Engineer: How does a small binder grip a surface where greasy side chains sit among histidines and acids? The target is a bacterial streptothricin hydrolase.

Target sequence: MIDKTALVIVDTQSIITYHSYHGEEIVDKISSLQAKARQLNVPVLFIQHIGPAGSPFEEGAHMTEIHPNIAPLEGEIVIKKTACDAFYETTLHQELLNRGIEHLIIVGFQTQFCIDTACRSAVSHGYEVTLVGDCHSTANTPTLNAISIIDHHNETLNGLGTQHHNITVKDSSEIFASEPR

Starting minibinder: MSKEELDKLAEEFLDVFLAWESGNKEKAKSFNAKKLGSNPEDIKEVVKLFSKKAEERGVSVNLYSFRR

Co-folded model of the target and the binder:
């Protein structure tokens, strides 16, 4: 139900994007989804990770800004968070309820951190989730490279959920594909 | 900013992130994020250099660390 759907753009901030595997290509895909969402009057919500004063993620630092190529429009909300779970001690749940949202399309960074957490938390909060499998990424770690982490999460999260709601992994080309342009 | 200035700044940012991760907040307090302005190309270059330097050191930076 497109009228109960929101696009949630997680932590697509300059430092995180440029640090992540294929981050700029993913921003291009998010920009396309964002444009389609706006054309269809699907709400676009932004999650921005903020660290404490004096930290590298201090609010106001230019490298922690939302990537300029997907900048929020006037009226689009930016929800600031200080933990991986986008729902934890934020207004996200309230903002979604206020808009009558039941289904989240999730994109952004980083795969094994805030994307993983957002997907799982959203299902627990009673949302149906679509994770866009080619619109999230991360950086290499000593144990796993970024590609393996992305592929593992797309496999593991697909179908994960409760008896009422689950996560479905879809390719960006499938999002809004049946809607009139 | 010159490439030399951006390279030095990327080194500083990496050191500060690693200090935060290890709990060395005194080093992080000397950090001045305002050294990097709003120029999008400078921001991209600093982060690319930061990432390369982390790889060269064999470290993985946890951007979400809130060590206390």
């Amino acid at each position: 139900m497109i009228d109960k759907t929101a696009l949630v753009i997680v932590d697509t901030q300059s430092i995180i994007t440029y640090h992540s595997y294929h981050g700029e290509e993913i921003v291009d895909k998010i920009s396309s989804l964002q444009a389609k969402a706006r054309q269809l009057n699907v709400p676009v919500l932004f999650i921005q990770h903020i660290g404490p004063a004096g930290s590298p993620f201090e609010e106001g630092a230019h490298m922690t800004e939302i990537h300029p190529n997907i900048a929020p429009l006037e009226g689009e909300i930016v929800i600031k968070k200080t933990a991986c779970d986008a729902f934890y001690e934020t207004t996200l749940h309230q903002e979604l309820l206020n808009r009558g949202i039941e289904h989240l399309i999730i994109v952004g960074f980083q795969t094994q951190f805030c994307i993983d957490t957002a997907c799982r938390s959203a299902v627990s909060h009673g949302y149906e989730v679509t994770l866009v499998g080619d619109c999230h990424s991360t950086a290499n770690t000593p144990t796993l490279n970024a590609i393996s982490i992305i592929d593992h999460h797309n496999e593991t999260l697909n179908g994960l959920g409760t008896q009422h709601h689950n996560i479905t992994v879809k390719d960006s080309s499938e999002i809004f594909a049946s809607e009139p342009r | 900013m010159s490439k030399e200035e951006l390279d030095k700044l990327a080194e500083e940012f990496l050191d500060v992130f690693l200090a935060w991760e290890s709990g060395n907040k005194e080093k992080a307090k000397s950090f001045n994020a305002k050294k990097l302005g709003s120029n999008p190309e400078d921001i991209k270059e600093v982060v690319k250099l930061f990432s390369k330097k982390a790889e060269e050191r064999g470290v993985s930076v946890n951007l979400y660390s809130f060590r206390r």

Analyst: It has to cover nonpolar patches without stranding the polar groups beside them. The structures here are models, and every verdict on binding comes from computation rather than measurement.

Engineer: Take K48H. In helix 3, the binder's K48 forms a salt bridge with target E24.

Analyst: Predicted binding is about the same. Histidine rests against target Y18 and hydrogen-bonds to its backbone, so the bridge seems replaceable. The starting design stays the template, our best so far.

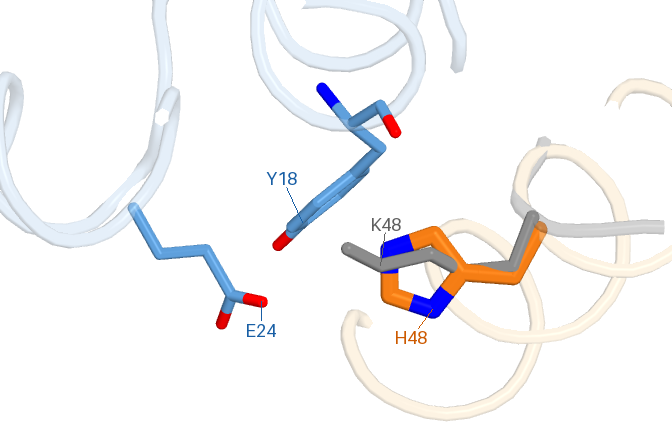
K48H beside target Y18 and E24, with the old side chain gray, the new one orange and target residues blue. Dashes in these pictures mark polar contacts in a single prediction; the discussion ignores those that don't recur across predictions.

Engineer: What about F17L? This helix 1 ring lies against target I15, P56 and F57.

Analyst: Predicted binding hardly moves, and F17 stays. Leucine finds no lasting contact, but binder K34 gains a salt bridge to target E58, which may compensate.

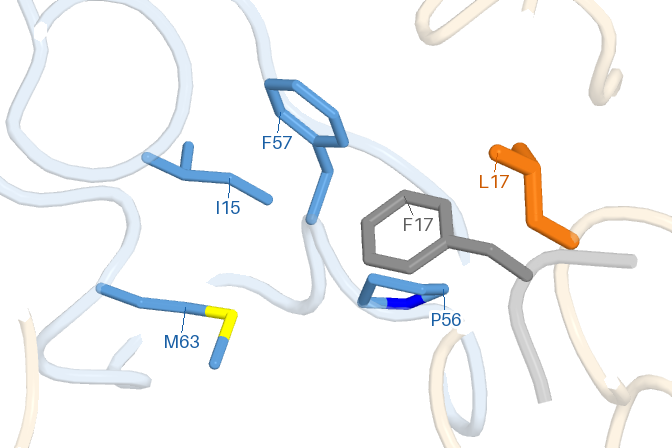
F17L with target I15, P56, F57 and M63.

Engineer: In helix 3, I43 sits against target H62 and M63. What does I43L do?

Analyst: It is predicted to weaken binding, so it is dropped. Leucine meets target I15 and Y18 instead, and binder S38 loses target H62. The two side chains are equally large and similarly greasy, so shape probably matters.

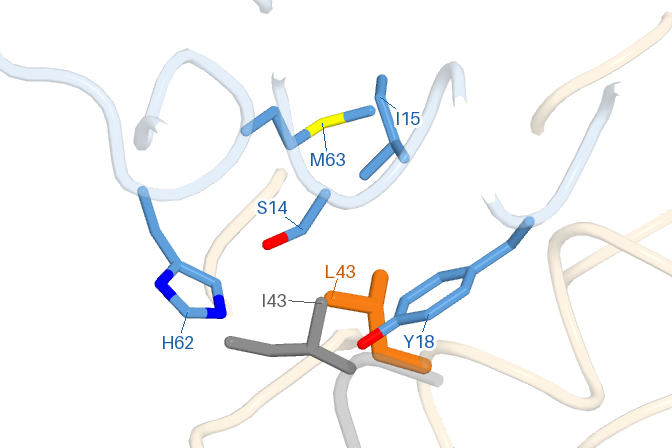
I43L with target S14, I15, Y18, H62 and M63.

Engineer: And A33P, in a binder loop where alanine just grazes target A61?

Analyst: Predicted binding is stronger, and this mutant becomes the template. Proline lies along target G54, S55, P56, E58 and A61, while binder K34 pairs with target E58. The loop may settle more favorably, although binder Y64 loses hydrogen bonds to target D11 and the F109 backbone.

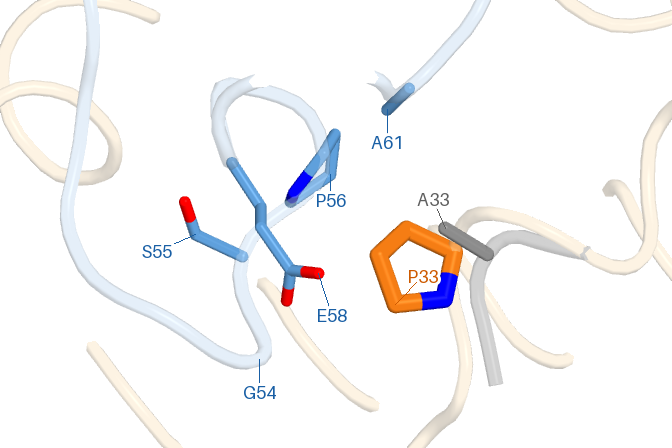
A33P with target G54, S55, P56, E58 and A61.

Engineer: Nearby in the loop, S38 touches target H62. How does S38P fare?

Analyst: It leaves predicted binding essentially level and is not kept. Proline also touches H62, suggesting that the serine hydroxyl is dispensable.

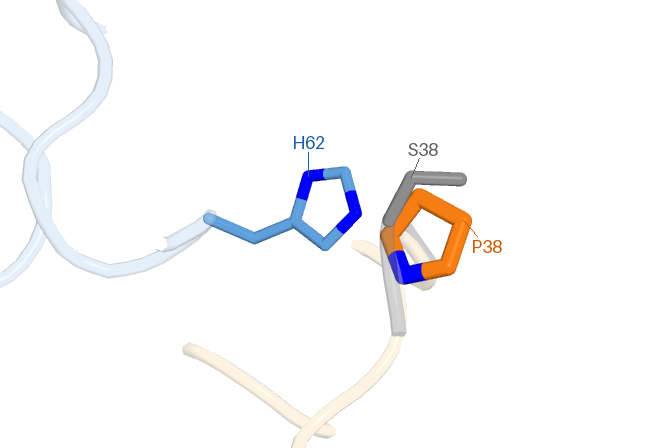
S38P with target H62.

Engineer: Consider K44I. This helix 3 lysine lies against target Y18 and forms a salt bridge with target E24.

Analyst: Predicted binding is much weaker, so K44 stays. Isoleucine touches target P68 instead, and binder K48 loses its own bridge to E24. Lysine probably suits this spot because its carbon chain can cover the tyrosine while its charged tip reaches the acid.

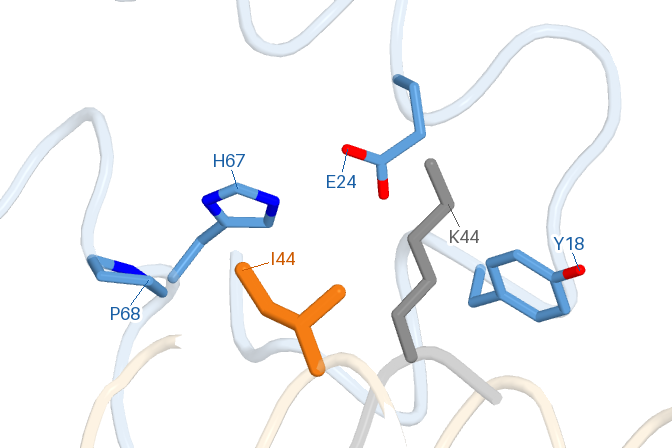
K44I with target Y18, E24, H67 and P68.

Engineer: K52E reverses a charge in helix 3, at a residue with no persistent target contact.

Analyst: No real change in binding is predicted, and the template stands. Glutamate also stays clear of the target, which probably explains the indifference.

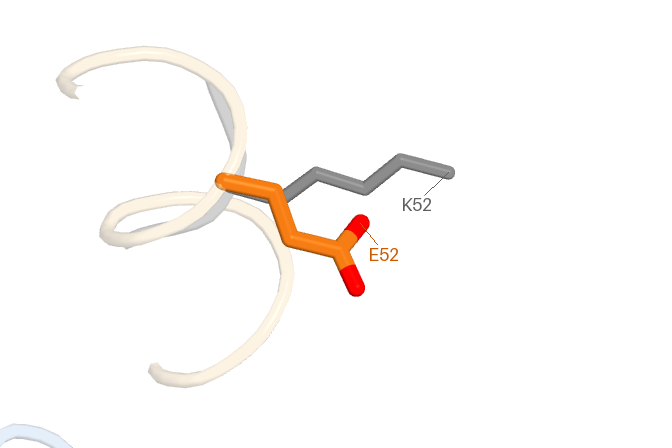
K52E, with no target residue near enough to draw.

Engineer: The binder's loop residue L63 nestles among target I15, I16, H19 and F57. What happens with L63R?

Analyst: This edit is predicted to weaken binding greatly and is discarded. Arginine forms a salt bridge with target D11 and touches I16 and H49, but it gives up the rest of leucine's patch and approaches the target's positive K81. Lost nonpolar contact and repulsion likely outweigh the bridge.

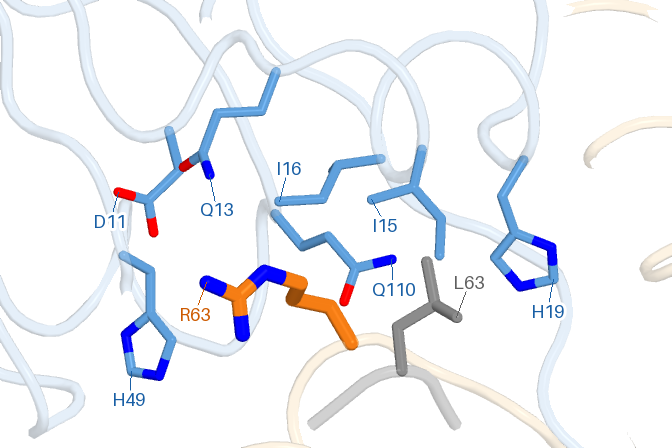
L63R with target D11, Q13, I15, I16, H19, H49 and Q110.

Engineer: What of P33D? The template's proline runs along the target loop between G54 and A61.

Analyst: Predicted binding is roughly unchanged, so P33 remains. Aspartate holds no steady contact and binder K34 loses target E58, while binder F31 and P40 pick up target M63 and P68. Proline's contacts therefore seem nonessential, and they cannot fully explain its advantage over alanine.

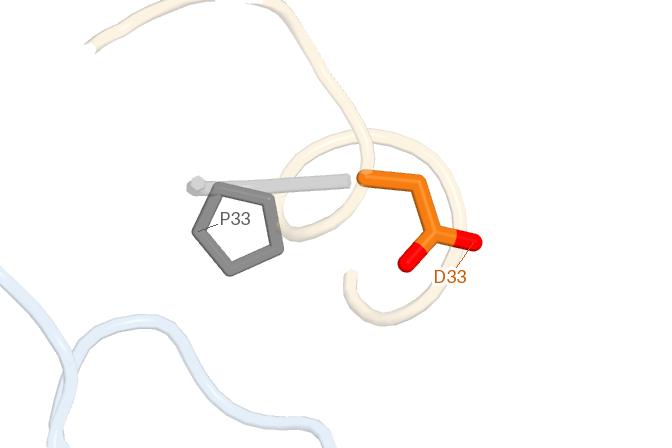
P33D, with the old binder laid onto the new pose and no target residue near enough to draw.

Engineer: How about I43H, at the isoleucine against target H62 and M63?

Analyst: Much weaker binding is predicted, and I43 stays. Histidine keeps H62 but loses M63, and binder K34 again parts from target E58. A flat, polar ring probably fits poorly where a compact hydrocarbon meets the methionine.

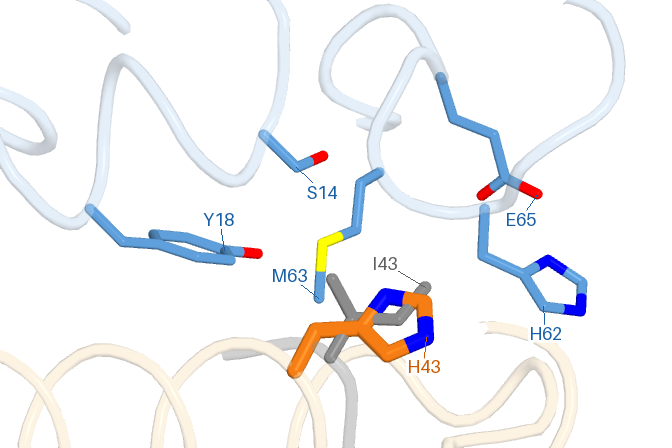
I43H with target S14, Y18, H62, M63 and E65.

Engineer: And I43T, replacing that same contact with target H62 and M63?

Analyst: Predicted binding is weaker, so the template holds. Threonine touches target Y18 instead. It branches next to the backbone as isoleucine does, but is smaller and polar. Every replacement here loses M63, suggesting that the spot needs isoleucine's shape and nonpolar bulk together.

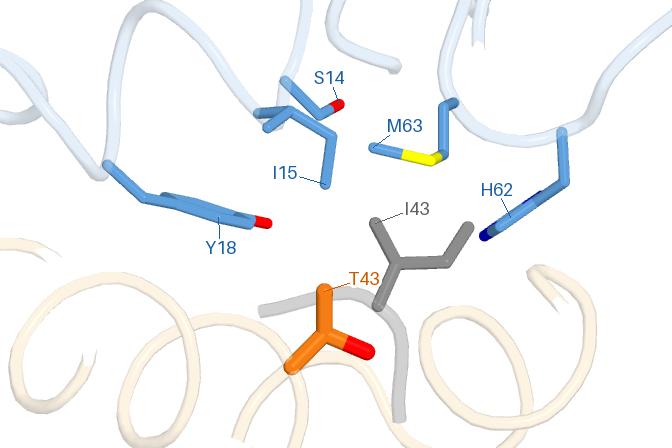
I43T with target S14, I15, Y18, H62 and M63.

Engineer: In the template, helix 1's V16 only brushes target P56. What does V16T do?

Analyst: It makes little difference to predicted binding and is not carried forward. The similarly shaped threonine skims target G54, so this position appears peripheral enough to accept a hydroxyl.

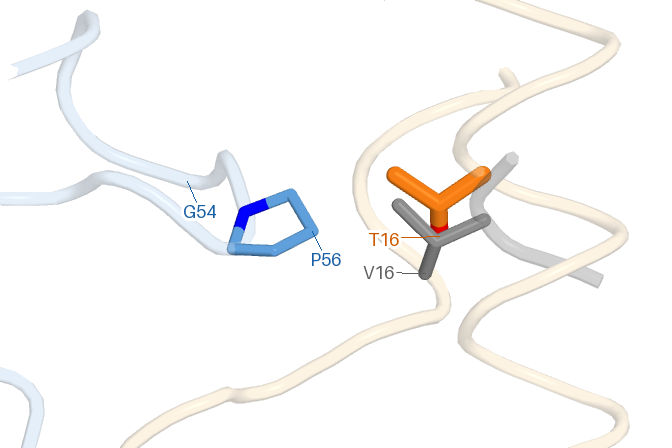
V16T with target G54 and P56.

Engineer: Consider P40Q, in helix 3, where proline makes glancing contact with target P68.

Analyst: The edit is predicted to strengthen binding, making this mutant the template. Glutamine rests against P68 and hydrogen-bonds to target S14 and Y18. Its longer, flexible side chain offers an amide that proline lacks, which likely explains the gain. Binder Y64 also regains its hydrogen bond to target D11, while binder K48 loses its bridge to target E24.

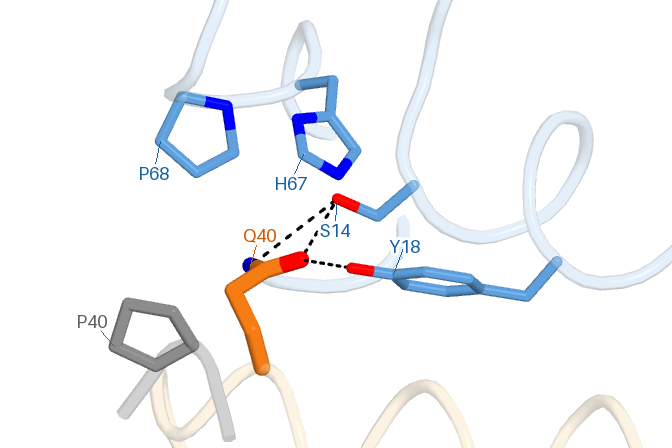
P40Q with target S14, Y18, H67 and P68.

Engineer: K48 now only skims target Y18 and E24. What about K48L?

Analyst: Predicted binding holds steady, and K48 stays. Leucine merely brushes Y18. As with histidine, the charge at this position seems optional.

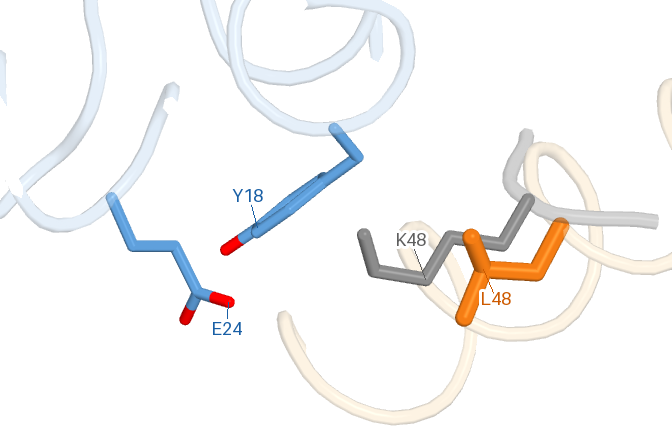
K48L with target Y18 and E24.

Engineer: And F66I? This binder loop ring covers target P52, S55, P56 and F57.

Analyst: Binding is predicted to be comparable, so F66 stays. Isoleucine leaves that patch and only grazes target T82, while binder L63 regains target I15. The contacts do not explain why losing the ring costs so little.

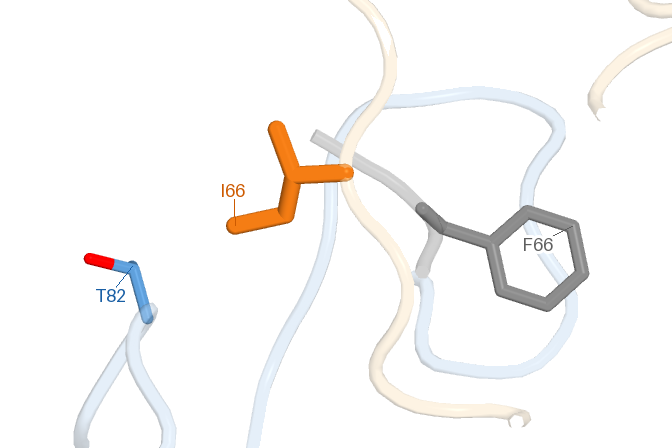
F66I with target T82, the old binder laid onto the new pose.

Engineer: Which design comes out best overall?

Analyst: The one carrying A33P and P40Q. Its predicted binding is stronger than the starting design's, and its interface is modelled with confidence.

Final sequence: MSKEELDKLAEEFLDVFLAWESGNKEKAKSFNPKKLGSNQEDIKEVVKLFSKKAEERGVSVNLYSFRR

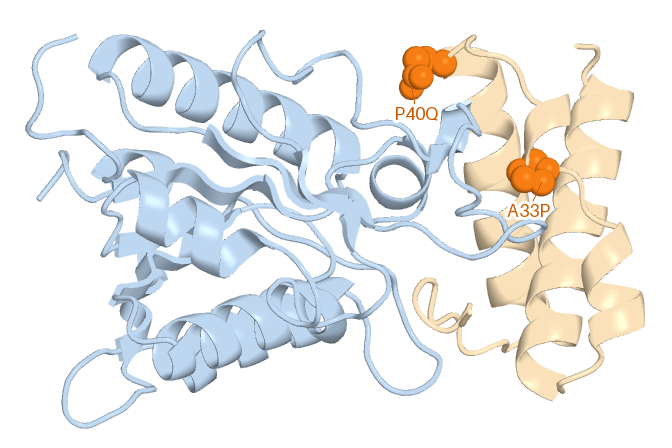
The final complex, with the target pale blue, the binder pale orange and the side chains changed by A33P and P40Q as orange spheres.

Engineer: So what does this target want from a binder?

Analyst: The predictions favor isoleucine at binder position 43 against target H62 and M63, lysine at 44 spanning target Y18 and E24, and nonpolar leucine at 63 among target I16, H19 and F57. They also favor glutamine at 40, hydrogen-bonding to target S14 and Y18. At 33, proline beats alanine, though aspartate does about as well as proline.

Binder Y64 makes extensive modelled contacts around target D11, H49 and F113, but no edit tests it. Positions 16, 17, 38, 48, 52 and 66 tolerate the substitutions tried. The predictions argue against reshaping I43 or making it polar, trading K44 for a short hydrocarbon, and putting a positive charge at 63, even when it gains a salt bridge.